# Side-chain changes in an antibody Fv modelled against a mite ACB domain

The target is an ACB domain-containing protein from Dermanyssoidea.

Target sequence: MSDFEKVRELDTPVRETETHSDRPVQTKCAAEVKDLKTRPSDDELLQLYGLYKQATVGDVTSEAPGILDLKGKAKYNSWTSRKGLSQDAAKKEYCELVKQLKDKYN

Starting Fv, with each chain numbered sequentially: VH: EVHLVESGGGLVQPGRSLRLSCAASGFTFSDSYMHWVRQAPGKGLEWVSDINSDSSLIGYADSVKGRFTVSRDNAKNSLYLQMNSLRGEDTAIYYCAKEHSRTSPKNYNALDVWGQGTTVTVSS VL: DIQMTQSPILLSASVGDRVTITCRASQSIPSYLNWYQQRTNGSPRLLIYAEKYLQSGVPSRFSGSGSGTDFTLTINSLQPDDEADYYCQQSDLLPDMTFGAGTRLEIK

Computed backbone of the complex, before any changes:
Amino acid sequence: MSDFEKVRELDTPVRETETHSDRPVQTKCAAEVKDLKTRPSDDELLQLYGLYKQATVGDVTSEAPGILDLKGKAKYNSWTSRKGLSQDAAKKEYCELVKQLKDKYN
Amino acid sequence: EVHLVESGGGLVQPGRSLRLSCAASGFTFSDSYMHWVRQAPGKGLEWVSDINSDSSLIGYADSVKGRFTVSRDNAKNSLYLQMNSLRGEDTAIYYCAKEHSRTSPKNYNALDVWGQGTTVTVSS
Amino acid sequence: DIQMTQSPILLSASVGDRVTITCRASQSIPSYLNWYQQRTNGSPRLLIYAEKYLQSGVPSRFSGSGSGTDFTLTINSLQPDDEADYYCQQSDLLPDMTFGAGTRLEIK
């Protein structure tokens, strides 16, 4: 589930599981990926995935996937590369990436 | 004119292996993302595996990880599924499916062409 | 993990009826939702992609709607050929697909 997408529908106070306040601009950018005119590259989609997981879950705690699970490894590596980034900082970086993708693909 | 044809199904004992093939025609196979989806008797559809155009991203359902390997040969317009350590719960019709055109995000992961399927029965 | 819950599991209706089939995601989905038809002994066929867009060759009596967690497939003026199983399907931006369990539509 995408908390960013739910937050755009529920402009409510911060819930217990969130460490920072939701802002309409930051939460709306998660939904804007669906409206891009061109499908982003696999690398761009992996970057979005890693930032999204860091923003919604925080640091990765699971083990690395098996060597033959290439998509799982790519997803794990993208998320792990953002370990230590705060959830609020990850939300900001996610939205900055979406803005860049909108400029590139509009 | 767009066609996907699966082959290689059959009756096998648990623990054995099968290799499924899917022959593609009528579209640019080398640009397409491809999927395997299966359907157990009397049950719904279950996604099994996918592979992007250059095999750099390959995904598997948890139920088949470590046992199944998807591959493609773009020169032969062919998709493959190597199924090892087969179990009774792998009994299903296996469909090859093509992801819709990649020219628009509206087509994300929609499977617009399906084969007729090939039946795998795992029985002791 | 996103679970897709379809309802009803079984729907019985008459030719000419308007029927709806619903699909609910366990959480808001970041990717698009698609609908498939599978007639008895047939392969699945894409009907609707991205919640509401009609696939080429699909009759205009089929339509889709919804967003977030709640999605519907509507068949206006049911025809005998519409007797089938119907599946919703979601995916992430990097495809890990999830299908609903299906709805069987029977014609009285």
């Amino acid at each position: 589930m995408s908390d960013f997408e739910k937050v755009r529908e529920l402009d409510t106070p911060v819930r217990e599981t969130e460490t920072h306040s939701d802002r309409p601009v930051q939460t709306k950018c998660a939904a804007e990926v669906k409206d891009l005119k061109t499908r982003p590259s696999d690398d761009e989609l992996l970057q979005l995935y890693g930032l999204y997981k860091q923003a919604t879950v925080g640091d990765v705690t699971s083990e690395a996937p098996g060597i033959l699970d290439l998509k799982g490894k790519a997803k794990y590596n993208s998320w792990t590369s953002r370990k230590g980034l705060s959830q609020d900082a990850a939300k900001k970086e996610y939205c900055e990436l979406v803005k860049q993708l909108k400029d590139k693909y509009n | 004119e767009v066609h996907l044809v699966e082959s290689g199904g059959g009756l096998v004992q648990p623990g054995r292996s099968l290799r499924l093939s899917c022959a593609a025609s009528g579209f640019t196979f080398s640009d397409s993302y491809m999927h395997w989806v299966r359907q157990a008797p009397g049950k719904g559809l279950e996604w099994v595996s996918d592979i992007n155009s250059d095999s750099s991203l390959i995904g598997y359902a948890d139920s088949v990880k470590g046992r199944f390997t998807v591959s493609r040969d773009n020169a032969k317009n062919s998709l493959y599924l190597q199924m090892n350590s087969l179990r009774g719960e792998d009994t299903a019709i296996y469909y090859c499916a093509k992801e819709h055109s990649r020219t628009s995000p509206k087509n994300y992961n929609a499977l617009d062409v399906w084969g007729q399927g090939t039946t795998v029965t795992v029985s002791s | 993990d996103i679970q897709m819950t379809q309802s009803p599991i079984l729907l019985s209706a008459s030719v000419g009826d308007r029927v709806t089939i619903t699909c609910r995601a366990s959480q808001s989905i970041p990717s698009y939702l698609n609908w498939y038809q599978q007639r008895t002994n047939g392969s699945p066929r894409l009907l609707i992609y991205a919640e509401k867009y009609l696939q080429s060759g699909v009759p205009s009596r089929f339509s889709g709607s919804g967003s977030g967690t709640d999605f519907t497939l509507t068949i206006n003026s049911l025809q005998p050929d519409d007797e089938a199983d119907y599946y919703c399907q979601q995916s992430d931006l990097l495809p890990d697909m999830t299908f609903g369990a299906g709805t069987r539509l029977e014609i009285k």

All structures and outcomes here come from prediction, and none rests on a binding measurement.

1. Heavy I58F with light S28Q comes out behind the starting sequence in the prediction. Like isoleucine, F58 rests against target L70 and forms a backbone hydrogen bond to K71, and it adds another to L70. Q28 loses the serine's backbone bond to target S2. Either change could be responsible, and the starting sequence remains the parent.

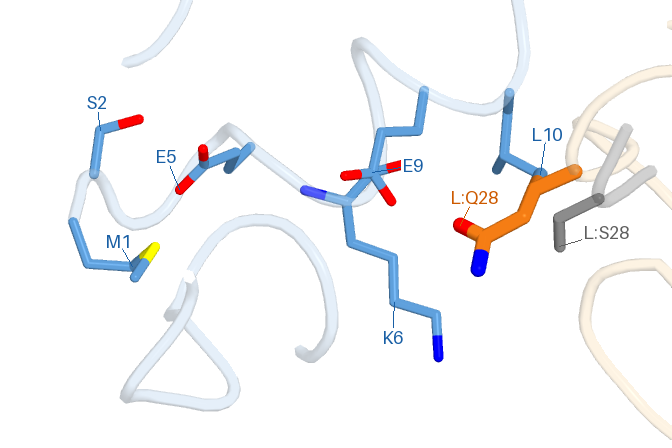
Light S28Q near target M1, S2 and E5, with the old side chain gray, the new one orange and target residues blue, as in all close-ups. In every panel, a dashed line is a polar contact in that particular model; the text goes by what most predictions agree on, which may be fewer bonds.

2. Light Q27R with light S28N leaves computed binding about level. R27 gives up the glutamine's contact with target M1, while N28 trades the bond to S2 for packing against R8. The hold on the target's N-terminus therefore seems dispensable. Neither change is kept.

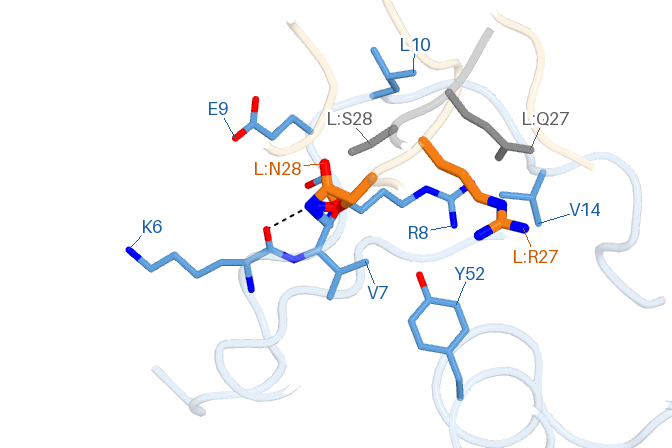
Light Q27R and S28N with target K6, R8 and E9.

3. Heavy D50E with heavy I58Y is computed to be unfavorable. E50 preserves the salt bridge to target K71, and Y58 preserves the contacts with L70 and K71, so these contacts do not explain the decline. Both designs with an aromatic residue at heavy 58 fall behind, though each carries a second change. The parent sequence stands.

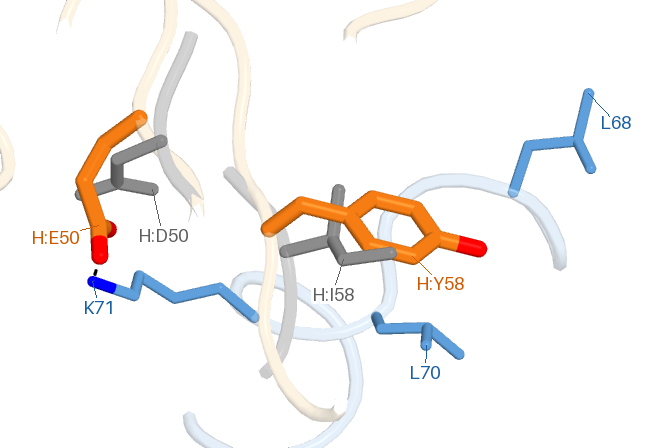
Heavy D50E and I58Y with target L68, L70 and K71.

4. Heavy Y33T with heavy S104Q makes little difference to the prediction. The short threonine loses the tyrosine's hydrogen bond and packing with target D42, and Q104 makes no lasting contact where serine grazed K37. The pose shifts, however, and heavy R102 forms a salt bridge to D42, which may compensate. The pair is not retained.

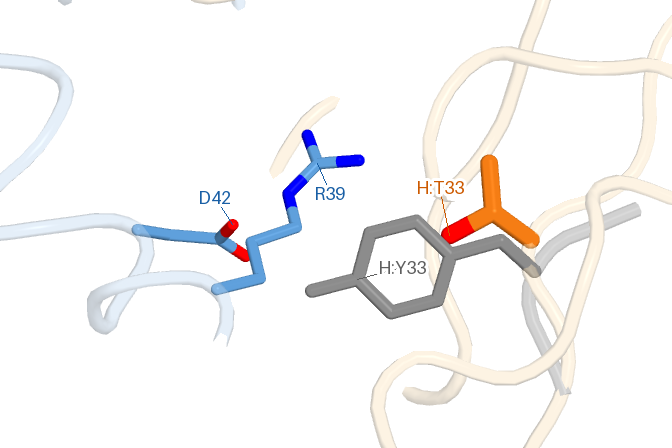
Heavy Y33T with target R39 and D42.

5. Heavy S55G with light S28P ranks alongside the parent sequence and is set aside. Heavy 55 only brushes target L70, whether serine or glycine. Proline, which has no backbone NH to donate, loses the bond to target S2, again suggesting that this bond matters little.

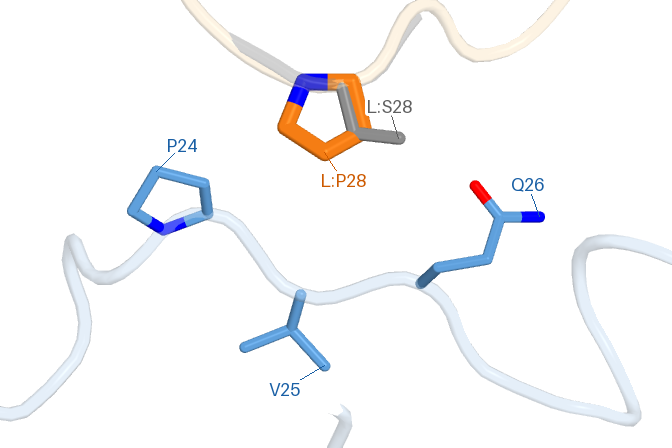
Light S28P with target P24, V25 and Q26, the old binder overlaid on the new pose.

6. Heavy R102G with light P30Y is predicted to be roughly neutral. Glycine removes a positive charge from beside the likewise positive target R39. Y30 lies against target Y52, where proline only grazed K34. Elsewhere, light D96 loses its salt bridge to target K71, so gains and losses may cancel. The parent sequence is unchanged.

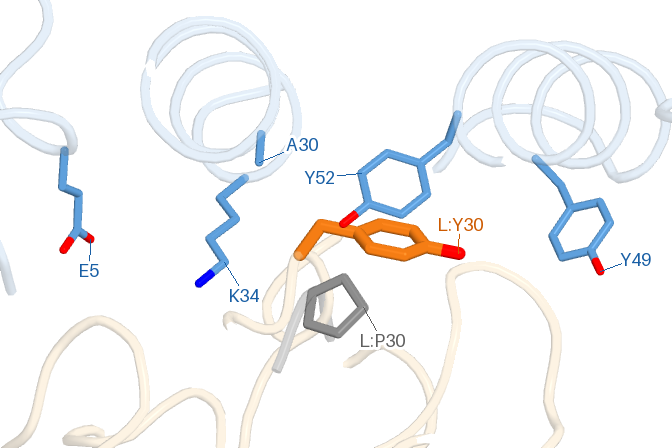
Light P30Y with target K34, Y49 and Y52.

7. Heavy D50N with heavy S104A is predicted to impair binding, and both changes are dropped. Asparagine is about the size of aspartate but uncharged, so the salt bridge to target K71 becomes an ordinary hydrogen bond. A104, like serine, scarcely meets K37. The lost charge is the likelier cause, although glutamate's showing in design 3 suggests that charge alone may not suffice.

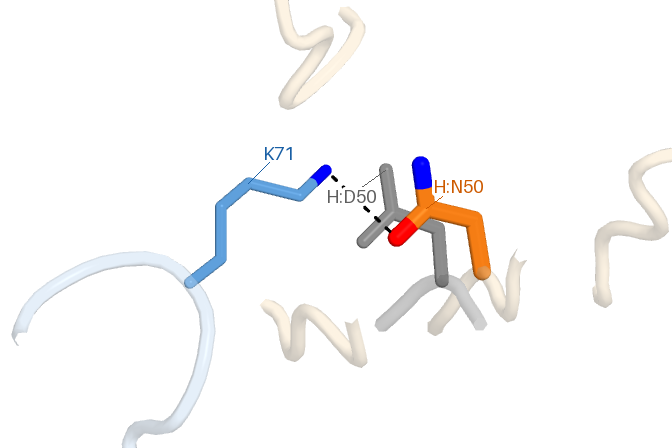
Heavy D50N with target K71.

8. Heavy Y33W with heavy P105I comes out ahead in the prediction. W33 keeps the hydrogen bond and packing with target D42, and its larger ring also reaches K71, as heavy L57 now does. An indole suits this spot because it offers both an NH for the carboxylate and a flat face for lysine's hydrocarbon stem. I105 retains proline's contacts with target L36 and K37 but not T38. The gain cannot be divided between the changes, and both enter the parent sequence.

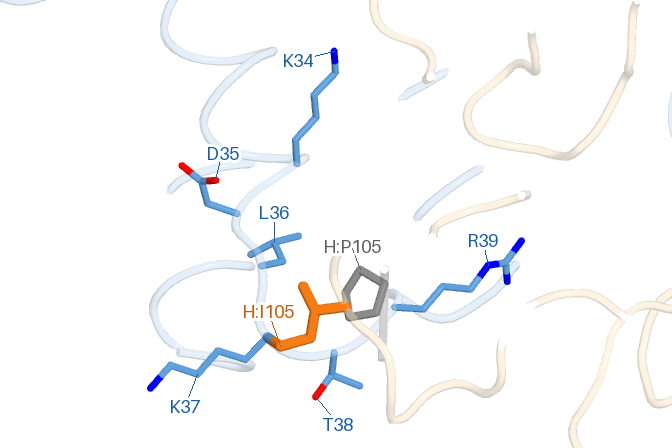
Heavy P105I beside the target stretch from K34 to R39.

9. Heavy N52H with heavy S55W sends computed binding sharply down. H52 still hydrogen-bonds to target D42, and W55, for all its bulk, hardly reaches L70. The pose moves, separating heavy W33 from D42 and heavy L57 from target L46. Larger residues in this CDR-H2 loop may displace their neighbors from the target. Design 8 remains the parent.

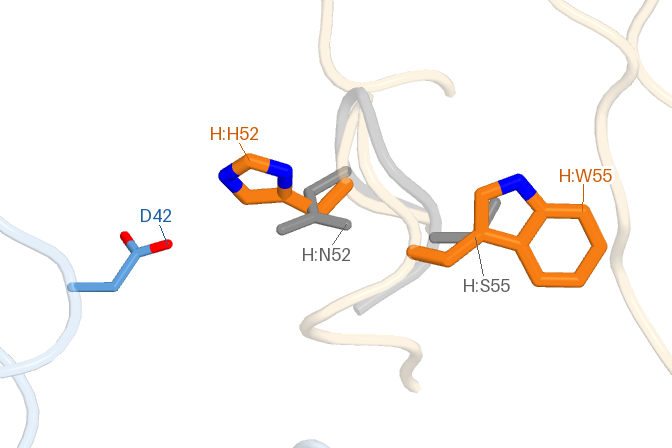
Heavy N52H and S55W with target D42, the old binder overlaid on the new pose.

10. Light L93Y with light P95Y has no clear computed effect. Y93 extends leucine's contact with target L45 to L48 and Y49 and hydrogen-bonds to target Y94. Y95, in contrast, loses proline's backbone bond to K71 and finds no steady partner. One change may offset the other, and neither is carried forward.

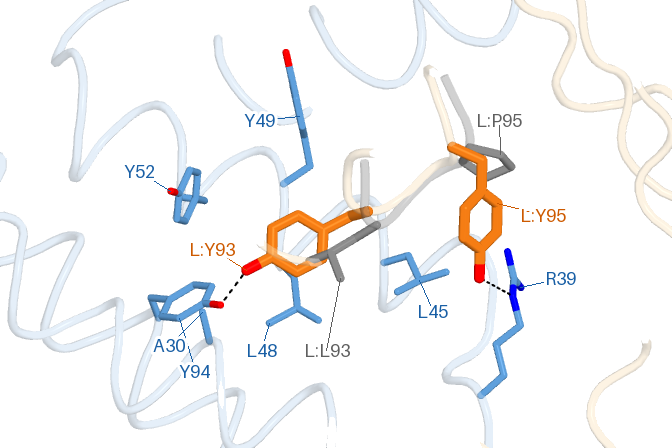
Light L93Y and P95Y with target L45, L48, Y49 and Y94.

11. Heavy N52R with light P95W ranks worse than the parent sequence and is discarded. R52 turns the hydrogen bond with target D42 into a salt bridge, and W95 settles against D42, L46 and K71 while keeping the backbone bond. Yet the pose shifts, and heavy W33 and L57 lose the same partners as in design 9. Both designs enlarge heavy 52, which hints that this position has little room to spare.

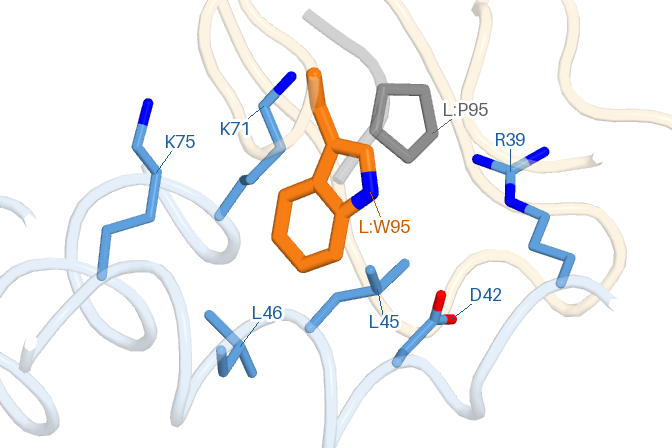
Light P95W with target D42, L46 and K71.

12. Heavy Y108H with light L94R is computed to be strongly unfavorable. H108 hydrogen-bonds to target R39 but loses the tyrosine's packing on T38 and R39 and its bond to the T38 backbone. R94 abandons leucine's contacts with target L45, L46 and K75 and brings a positive charge close to R39. Lost nonpolar contact and charge repulsion probably both contribute. The parent sequence stays as it is.

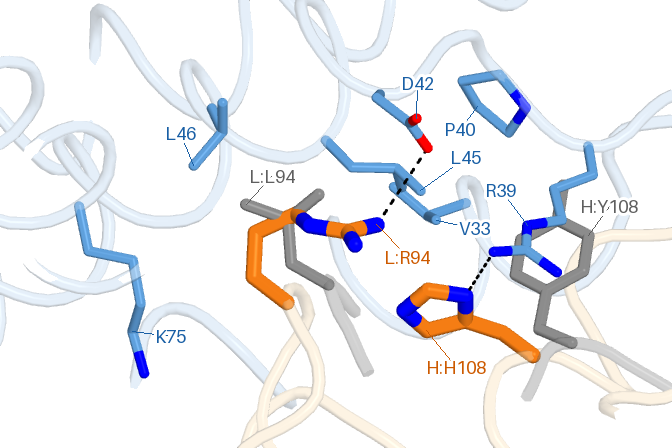
Heavy Y108H and light L94R with target R39, L45, L46 and K75.

13. Light Y32F with light P95F is predicted to improve binding. F32 leans on target K34 as tyrosine did. F95 keeps the backbone bond to K71 and nestles among L45, L46, Y49, K71 and K75, where leucines, a ring and lysine stems suit a nonpolar aromatic. The pose adjusts: light L94 moves from L45, L46 and K75 onto Y49, and heavy K106 gains a salt bridge to target D35 and a bond to the K34 backbone. F95 is the more plausible contributor, though it is never tested alone. This design becomes the parent sequence.

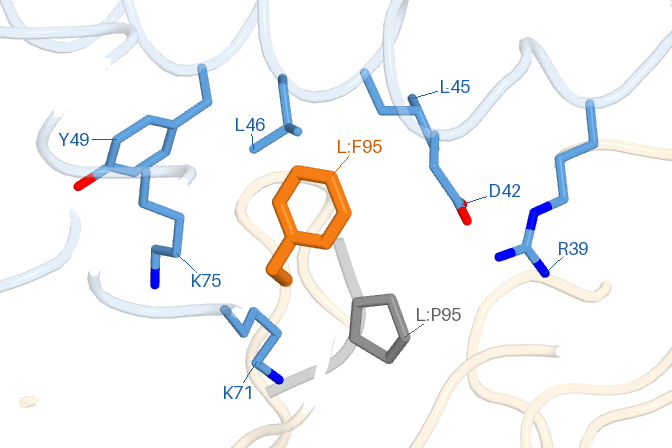
Light P95F with target L45, L46, Y49, K71 and K75.

14. Heavy I105K with light P30Y lowers computed binding. In the parent, I105 now covers target V33, K34, L36 and P40, whereas lysine touches only K37. Y30 keeps proline's present contact with target Y52 but loses A30. As the pose shifts, heavy Y108 leaves target L45. Since P30Y was part of a neutral pair in design 6, suspicion falls on the lysine, though the parent differed then. Neither change is adopted.

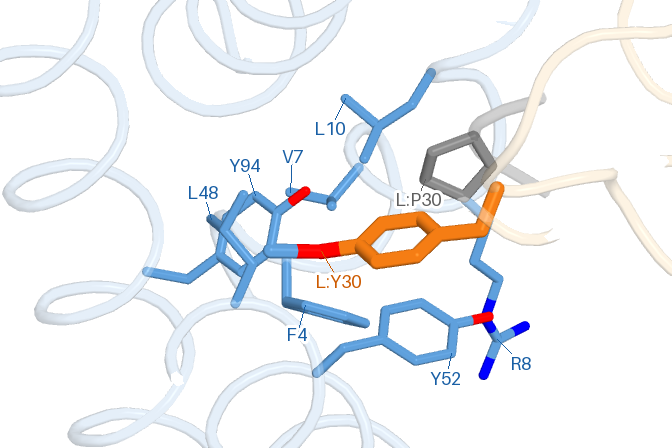
Light P30Y with target L48, Y52 and Y94.

15. Heavy S32A with heavy R102S comes out far behind in the prediction, which yields no reliable pose. Neither original residue holds the target steadily in the parent, and the design containing R102G was neutral, so contacts offer no explanation. An effect on loop shape is possible but untested. Both changes are rejected.

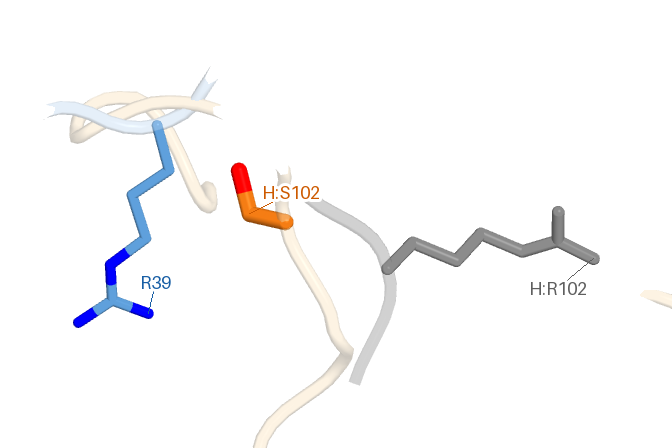
Heavy R102S with target R39, the variant overlaid on the parent's pose.

Design 13 is the best overall, carrying heavy Y33W and P105I and light Y32F and P95F. It ranks far better than the start in the prediction, and its interface is modelled with confidence.

Final sequence: VH: EVHLVESGGGLVQPGRSLRLSCAASGFTFSDSWMHWVRQAPGKGLEWVSDINSDSSLIGYADSVKGRFTVSRDNAKNSLYLQMNSLRGEDTAIYYCAKEHSRTSIKNYNALDVWGQGTTVTVSS VL: DIQMTQSPILLSASVGDRVTITCRASQSIPSFLNWYQQRTNGSPRLLIYAEKYLQSGVPSRFSGSGSGTDFTLTINSLQPDDEADYYCQQSDLLFDMTFGAGTRLEIK

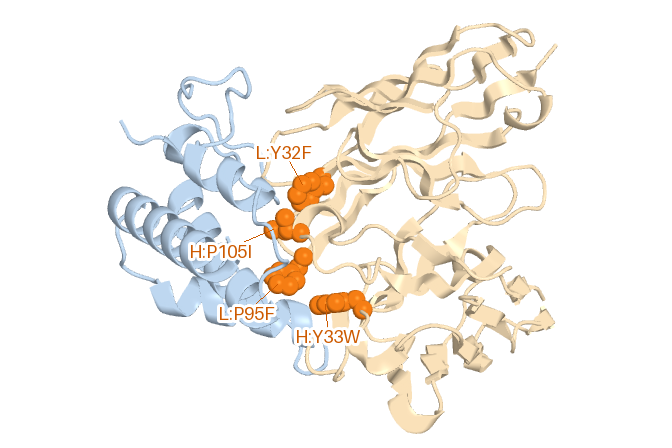
The final complex, with the target pale blue, the binder pale orange and side chains that differ from the start as orange spheres.

Against this target, the predictions favor nonpolar packing bordered by complementary charges. The helical patch around target L45, L46 and Y49 suits phenylalanine at light 95, flanked by light L94 and heavy L57 and Y108. Target V33, L36 and P40 suit a branched nonpolar residue such as heavy I105. Target D42 takes hydrogen bonds from heavy W33 and the compact N52, while heavy I58 pairs with the backbone at L70 and K71. Acidic heavy D50, heavy E99 and light D96 meet target K71, R39 and K75, respectively, and basic heavy K65 and K106 meet D69 and D35.

Because every change was tested in a pair, the cautions are inferences. The predictions disfavor larger residues at heavy 52, aromatics at heavy 58, replacement of heavy D50, and positive charges in place of light L94 or heavy I105, with added caution over altering heavy S32 and R102 together. They give little reason to pursue the target's N-terminus through light 27 and 28.